Engineer: An isoleucine on one strand of our target, an anti-sigma factor antagonist from a Bacteroidota bacterium, lies where two nanobody loops meet.

The target is: MISISRINKAYILSFPDTSRFDIVLSKELEEQINQFTENGSCRIVLNLKGIHFIDSKGFAMLVRVAKMAEEKKYSFEICNVSEEVKELINIMDFNDVLKVFSERLVAPY

The starting nanobody is: DVQLVESGGGLVQPGGSLRLSCAASGRSVSTLVMGWFRQAPGKAREFVVAILTDGDTIDAVSLEGRFTISRDNAKNTVYLQINSLRPEDTAVYYCASREASEIKYYTLESDFDYWGQGTLVTVSS

Predicted structure:
């Protein structure tokens, strides 16, 4: 289940009930993001707190969303990436995935 | 070191309004992130709203802006204003708090350290 919250004009997408970012969650998330961004000019924050695994379909979705954010000129940021997910990113060694996480990650404080 | 006590719950009619209170002790609410969660029968506890130390607020989009948090520093109390009540708003409402940090996205149950006992709101069908 995706929790959607708002602070100012940013939408924060969180996953309170799951630790896995699989194809089912990916499809639901992509649909939600597309609905919020139909007009552009918004900020999306993907809060990965609690997510300890992302499969290849999940990573592919994140690449598509990042590409769409560039095309439609909306802000797309990712935060709270776990050490397990960071390890998966490095093991998979996909340039498009590495680019997303290098460019979109907001440093946690 | 923070204690939170909710009050103001009760039976209300659909379409009505209700204000819940959360009295804090141990720390000033002006130095804390304060939030409200709710738990409907048979469901997981879910985020409703929060207020940051700078006064910015976070609200759950699914609640359609019907829920507003405010803070009264003199009384060391936060409030939850619930408008346009619906039967699905029936739940135990919990006040929660945590220390501020640089990351402002406090929307998960695990983000909050101190919890009240809850107050029951029942919206008649």
């Amino acid at each position: 289940m995706i929790s959607i919250s708002r602070i100012n004009k940013a939408y924060i997408l969180s996953f309170p009930d799951t630790s896995r970012f699989d194809i089912v969650l990916s499809k639901e998330l992509e649909e939600q993001i597309n609905q919020f961004t139909e007009n552009g000019s918004c900020r999306i924050v993907l809060n990965l707190k609690g997510i300890h695994f992302i499969d290849s379909k999940g990573f592919a979705m994140l690449v598509r969303v990042a590409k769409m954010a560039e095309e439609k000129k909306y802000s797309f940021e990712i935060c709270n990436v776990s050490e397990e997910v960071k390890e998966l990113i490095n093991i998979m060694d996909f340039n498009d995935v590495l680019k997303v996480f290098s460019e979109r990650l907001v440093a946690p404080y | 070191d923070v204690q939170l006590v909710e009050s103001g719950g009760g039976l209300v009619q659909p379409g009505g309004s209700l204000r819940l209170s959360c009295a804090a002790s141990g720390r000033s609410v002006s130095t804390l992130v304060m939030g409200w969660f709710r738990q409907a029968p048979g469901k997981a506890r879910e985020f409703v709203v929060a207020i940051l130390t700078d006064g910015d607020t976070i609200d759950a989009v699914s609640l359609e802006g019907r829920f507003t948090i405010s803070r009264d520093n003199a009384k060391n109390t936060v409030y939850l204003q619930i408008n346009s009540l619906r039967p699905e708003d029936t739940a135990v409402y919990y006040c929660a708090s945590r220390e501020a940090s640089e990351i402002k996205y406090y929307t998960l149950e695990s983000d909050f350290d101190y919890w009240g006992q809850g107050t029951l709101v029942t919206v008649s069908s």

Analyst: That is target Ile7, touched by CDR2 and CDR3. Nearby, binder Asp59 and Val61 pair backbones with target Arg6 and Ile4. Numbering is sequential along each chain. All structures and outcomes here are computed, with no experimental confirmation.

Engineer: If the binder takes aspartate 56 to threonine, isoleucine 58 to glutamine, isoleucine 103 to glutamate and phenylalanine 112 to tyrosine, is the complex more or less stable?

Analyst: More stable, by prediction, so this becomes the current lead. Thr56 packs against target Ile7, which aspartate only grazed. Gln58 keeps its Ile7 contact and hydrogen-bonds to target Ser5, which binder Phe47 now touches. Position 103 trades target Pro108 for a salt bridge with target Lys49, while 112 still lacks steady contact. No single substitution can be credited.

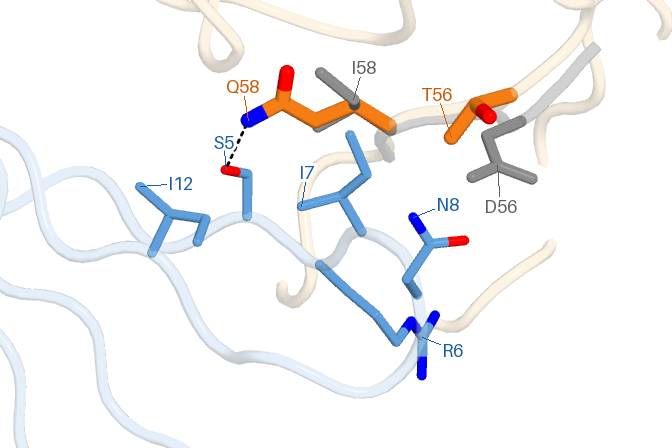
Isoleucine 58 to glutamine and aspartate 56 to threonine near target Ser5 and Ile7, with old side chains gray, new ones orange and target residues blue. Here and below, any dashes link polar atoms that lie close in one sampled model; the text counts only contacts that most of the models share.

Engineer: Does threonine 56 to serine undermine the current lead?

Analyst: Yes, severely: no reliable binding mode is predicted. Serine lacks threonine's methyl group, which may be needed against target Ile7.

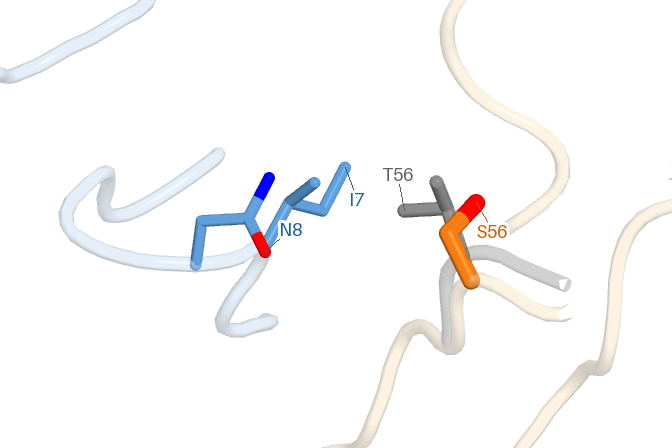
Threonine 56 to serine beside target Ile7 and Asn8.

Engineer: How do threonine 56 to glutamine, lysine 104 to glycine, tyrosine 105 to arginine and leucine 108 to valine affect the bound state?

Analyst: It is predicted to be greatly destabilised, with no settled placement. Binder Tyr105 covers target Ile7, Ile12, Val45 and Cys79, a nonpolar patch probably unsuited to charged arginine.

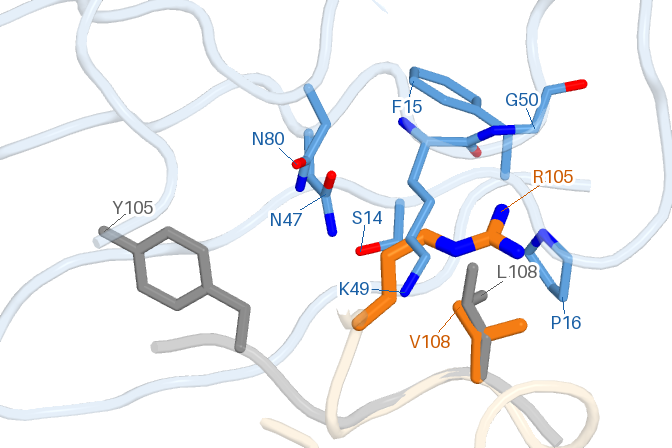
Tyrosine 105 to arginine and leucine 108 to valine, overlaid on the earlier pose near target Pro16 and Lys49.

Engineer: Is binding better or worse with threonine 56 to glutamate, glutamate 102 to serine, glutamate 103 to glycine and lysine 104 to glycine?

Analyst: Far worse, in a prediction that leaves the docking uncertain. Glycine cannot keep binder Glu103's bridge to target Lys49, and consecutive glycines may loosen CDR3.

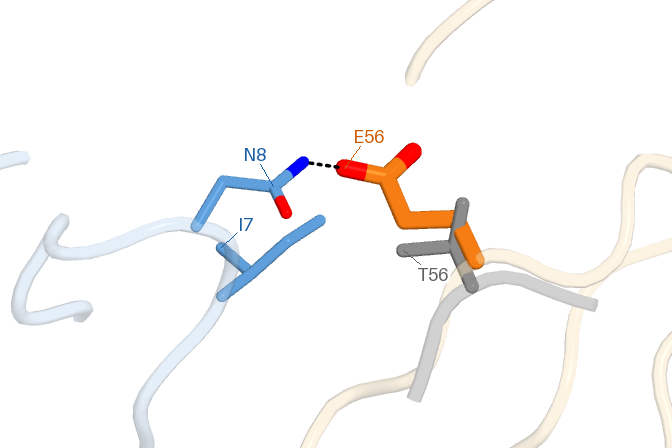
Threonine 56 to glutamate beside target Ile7 and Asn8.

Engineer: Evaluate leucine 52 to proline with aspartate 111 to threonine.

Analyst: This design probably underperforms the current lead badly, finding no convincing fit. Proline could distort CDR2 near target Ile7, and threonine lacks the charge that pairs with target Lys49.

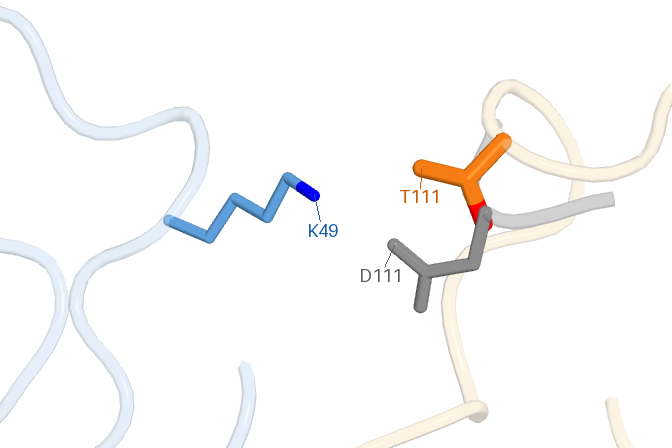
Aspartate 111 to threonine beside target Lys49.

Engineer: Would threonine 56 to valine and tyrosine 105 to leucine make the complex more or less stable?

Analyst: Much less stable, as modelled. Valine still meets target Ile7, but leucine reaches only target Ile12 and Asn47, suggesting it covers the patch less well than the ring.

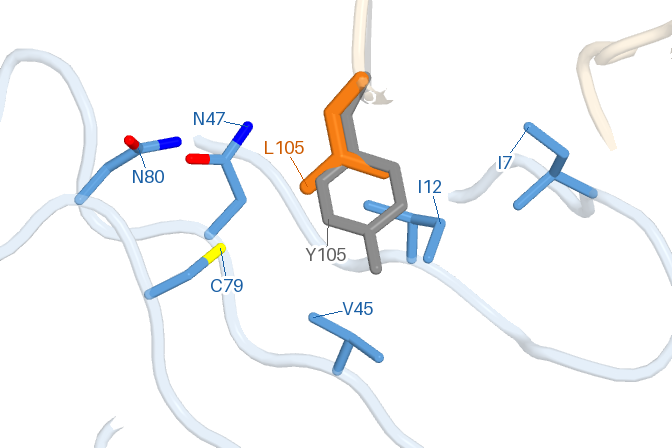
Tyrosine 105 to leucine among target Ile7, Ile12, Val45 and Asn47.

Engineer: Do threonine 57 to valine, lysine 104 to threonine, tyrosine 105 to tryptophan and leucine 108 to valine undermine the current lead?

Analyst: Yes, heavily, leaving no dependable predicted complex. Tryptophan may be too bulky for tyrosine's site, though lysine's packing against target Pro108 and Tyr109 could also suffer.

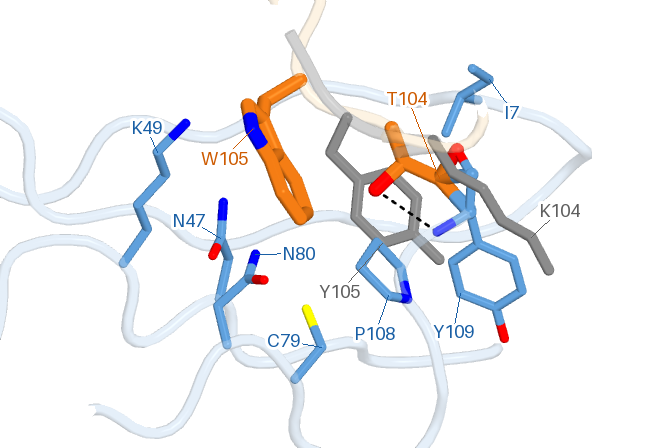
Tyrosine 105 to tryptophan and lysine 104 to threonine near target Cys79, Pro108 and Tyr109.

Engineer: What do tyrosine 105 to asparagine and threonine 107 to isoleucine do to the bound state?

Analyst: The modelled state is strongly destabilised. Small, polar asparagine only skims the surface, and isoleucine has no hydroxyl to keep threonine's hydrogen bond with target Ser14.

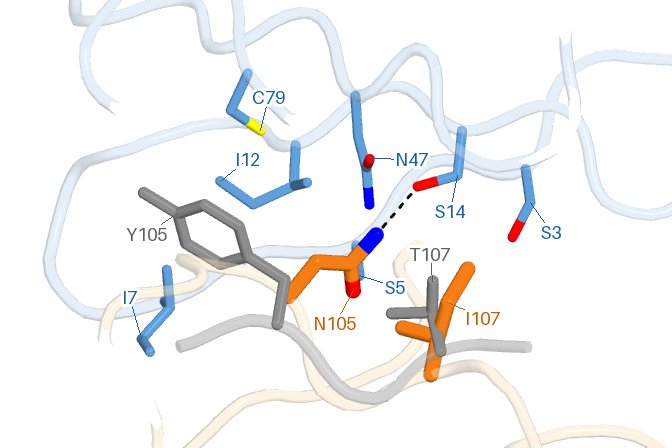
Tyrosine 105 to asparagine and threonine 107 to isoleucine near target Ile12 and Ser14.

Engineer: Tell me whether threonine 56 to isoleucine, glutamate 102 to lysine, threonine 107 to serine and aspartate 111 to lysine leave binding better or worse.

Analyst: Predicted binding is far worse, with no clear orientation. Reversing the charge at 111 plausibly turns attraction to target Lys49 into repulsion, but that effect is not isolated.

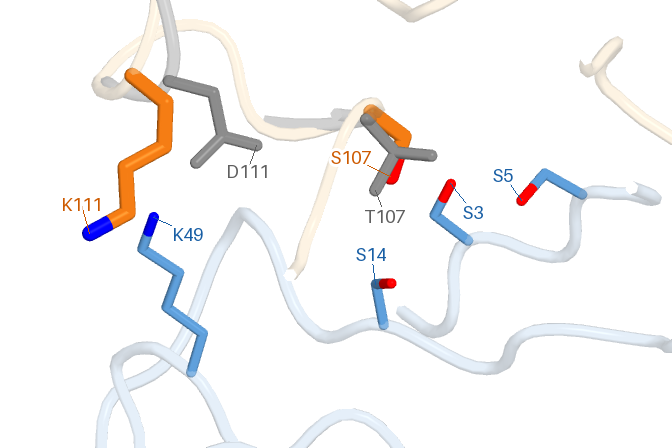
Threonine 107 to serine and aspartate 111 to lysine, overlaid on the earlier pose near target Ser14 and Lys49.

Engineer: Assess aspartate 59 to tyrosine, glutamate 102 to asparagine, tyrosine 105 to phenylalanine and leucine 108 to isoleucine.

Analyst: The design probably falls far below the current lead and cannot be placed confidently. Position 105 stays aromatic, but 59 loses the charge that pairs with target Arg6, one possible cause.

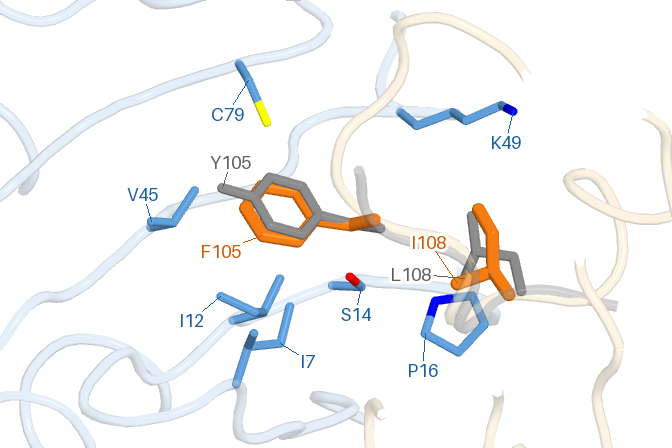
Tyrosine 105 to phenylalanine and leucine 108 to isoleucine near target Ile12 and Pro16.

Engineer: With threonine 56 to serine and leucine 108 to proline, is the complex more or less stable?

Analyst: Much less stable, by prediction. Serine merely brushes target Ile7, and proline gives up leucine's packing against target Pro16 and Lys49. The hydrogen bond to target Ser14 also goes, and new ones to target Arg43 and Tyr109 apparently cannot compensate.

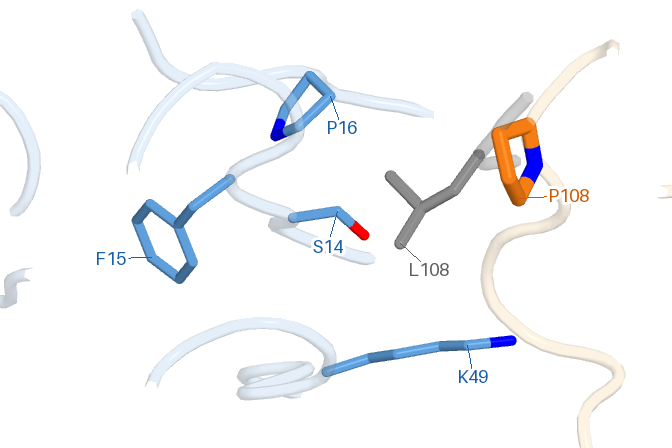
Leucine 108 to proline near target Pro16 and Lys49.

Engineer: Does threonine 107 to serine alone undermine the current lead?

Analyst: No, it builds on it with a large predicted gain and becomes the current lead. The hydrogen bond to target Ser14 persists, although binder Glu103 loses its salt bridge. Dropping the methyl may ease crowding, but the contacts do not explain the gain.

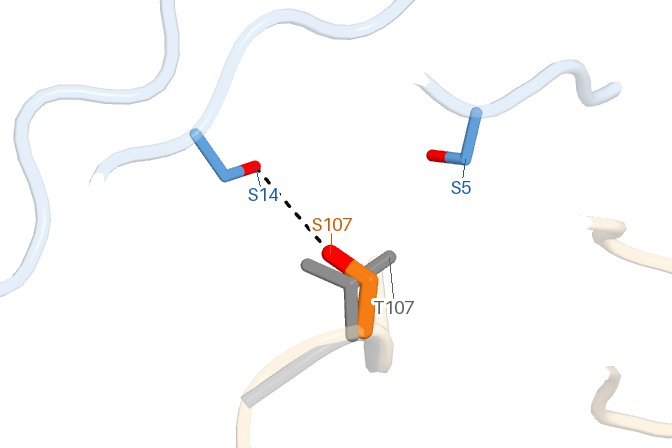
Threonine 107 to serine beside target Ser5 and Ser14.

Engineer: How does leucine 52 to phenylalanine affect the bound state?

Analyst: It is predicted to be destabilised. Leucine by now rests against target Ile7, as does phenylalanine, and binder Glu103 regains its bridge, so the contacts offer no clear reason.

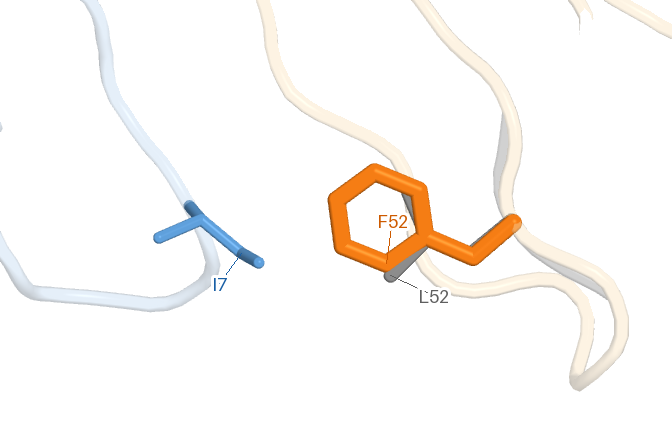
Leucine 52 to phenylalanine beside target Ile7.

Engineer: Does glutamine 58 to leucine leave binding better or worse?

Analyst: Far worse, as computed. Leucine touches target Ser5, Arg6 and Ile7 but loses the hydrogen bond to Ser5, and binder Leu52 slips off Ile7. Glutamine's polar tip seems valuable.

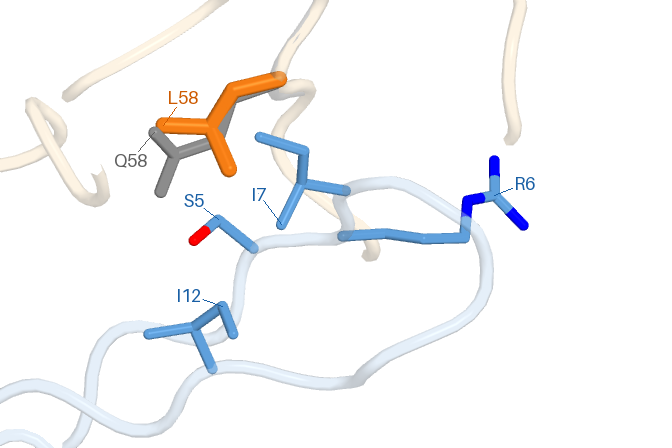
Glutamine 58 to leucine near target Ser5, Arg6 and Ile7.

Engineer: Evaluate lysine 104 to glycine, serine 107 to tryptophan, leucine 108 to tyrosine and serine 110 to proline.

Analyst: This probably trails the current lead by far, with no trustworthy arrangement. Two large rings may not fit where serine and leucine meet target Ser14 and Pro16.

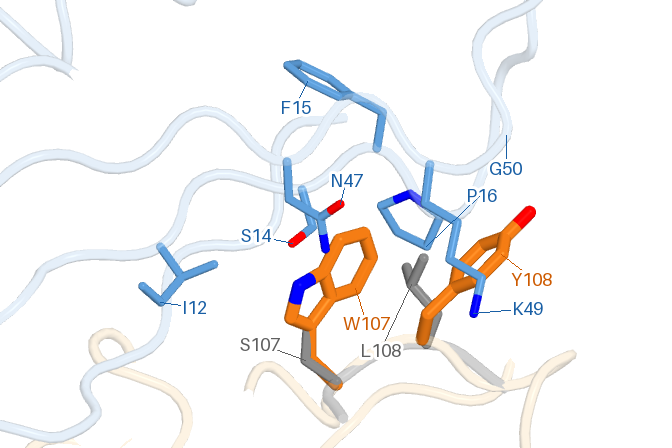
Serine 107 to tryptophan and leucine 108 to tyrosine, overlaid on the earlier pose near target Ser14 and Pro16.

Engineer: Would lysine 104 to tryptophan make the complex more or less stable?

Analyst: Less stable, as modelled. Lysine hydrogen-bonds to target Ala107's backbone, whereas tryptophan lies against target Ile7, Ile12, Arg43 and Val45. Binder Tyr105 loses Ile7 and Val45, suggesting the rings compete for one patch.

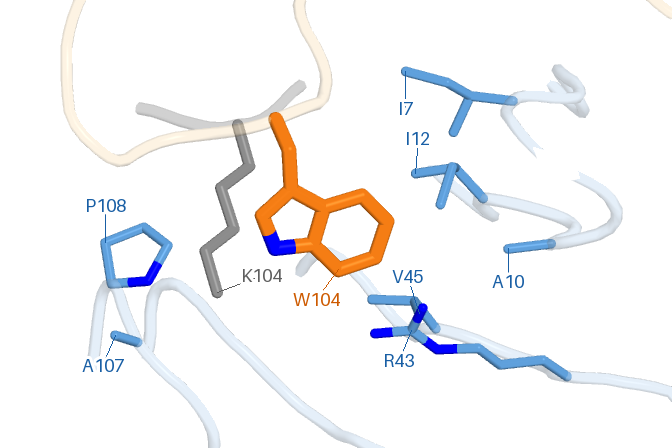
Lysine 104 to tryptophan near target Ile7, Ile12, Arg43 and Val45.

Engineer: Do glutamine 58 to isoleucine, lysine 104 to tyrosine, serine 107 to threonine and leucine 108 to glycine undermine the current lead?

Analyst: Yes, the predicted loss is large. Hydrogen bonds to target Ser5, Ala107 and Ser14 disappear, and glycine offers target Pro16 no side chain, so the damage may be shared.

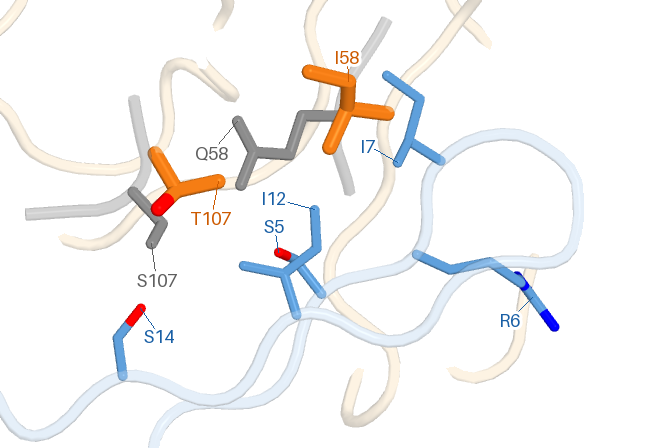
Glutamine 58 to isoleucine and serine 107 to threonine near target Ser5, Ile7 and Ser14.

Engineer: What do threonine 57 to valine and alanine 100 to valine do to the bound state?

Analyst: It is predicted to be stabilised, and both are kept. Position 57 still only grazes target Arg6 and Ile7, and 100 has no steady contact. Binder Glu103 regains its bridge to target Lys49, so the benefit may be indirect.

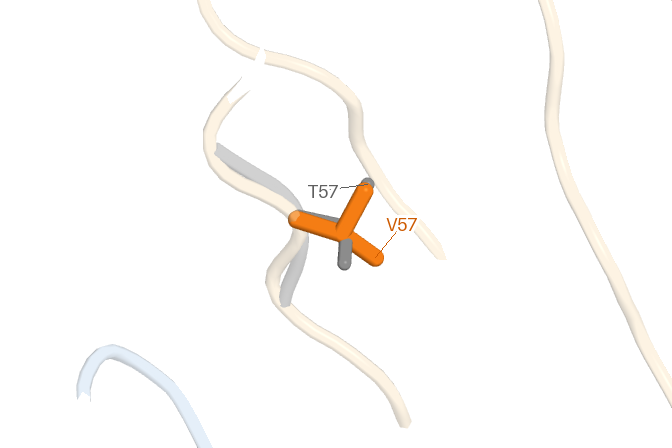
Threonine 57 to valine, with no target residue close enough to draw.

Engineer: Which design is best overall?

Analyst: That one, predicted to bind far better than the start: DVQLVESGGGLVQPGGSLRLSCAASGRSVSTLVMGWFRQAPGKAREFVVAILTDGTVQDAVSLEGRFTISRDNAKNTVYLQINSLRPEDTAVYYCASREVSEEKYYSLESDYDYWGQGTLVTVSS

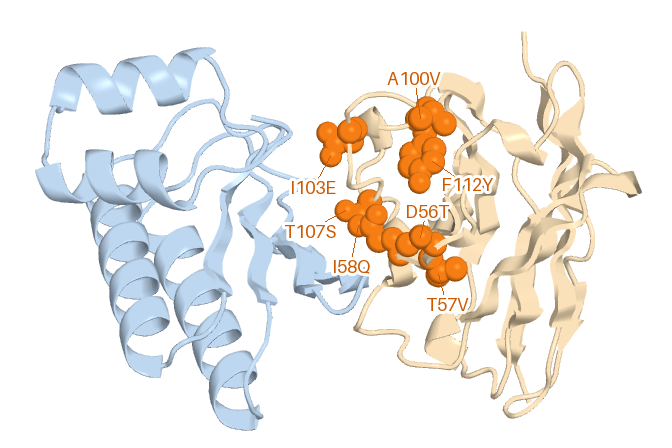
The whole final complex, with the target pale blue, the binder pale orange and side chains that differ from the start as orange spheres.

Engineer: What does this target want from a binder?

Analyst: Along its strand, the predictions favor backbone pairing by binder Asp59 and Val61, with the aspartate's charge meeting target Arg6. They favor Leu52 and Thr56 against target Ile7, and Gln58's amide at target Ser5.

In CDR3, they favor Tyr105 across the nonpolar patch, small Ser107 at target Ser14, Leu108 against target Pro16, Lys104 at target Ala107, and acidic Glu103 and Asp111 around target Lys49.

They disfavor serine at binder position 56, leucine at 58, phenylalanine at 52 and tryptophan at 104. Every design replacing binder Tyr105, Leu108 or Asp111, or adding glycine or proline, is predicted to be far worse, though always alongside other substitutions.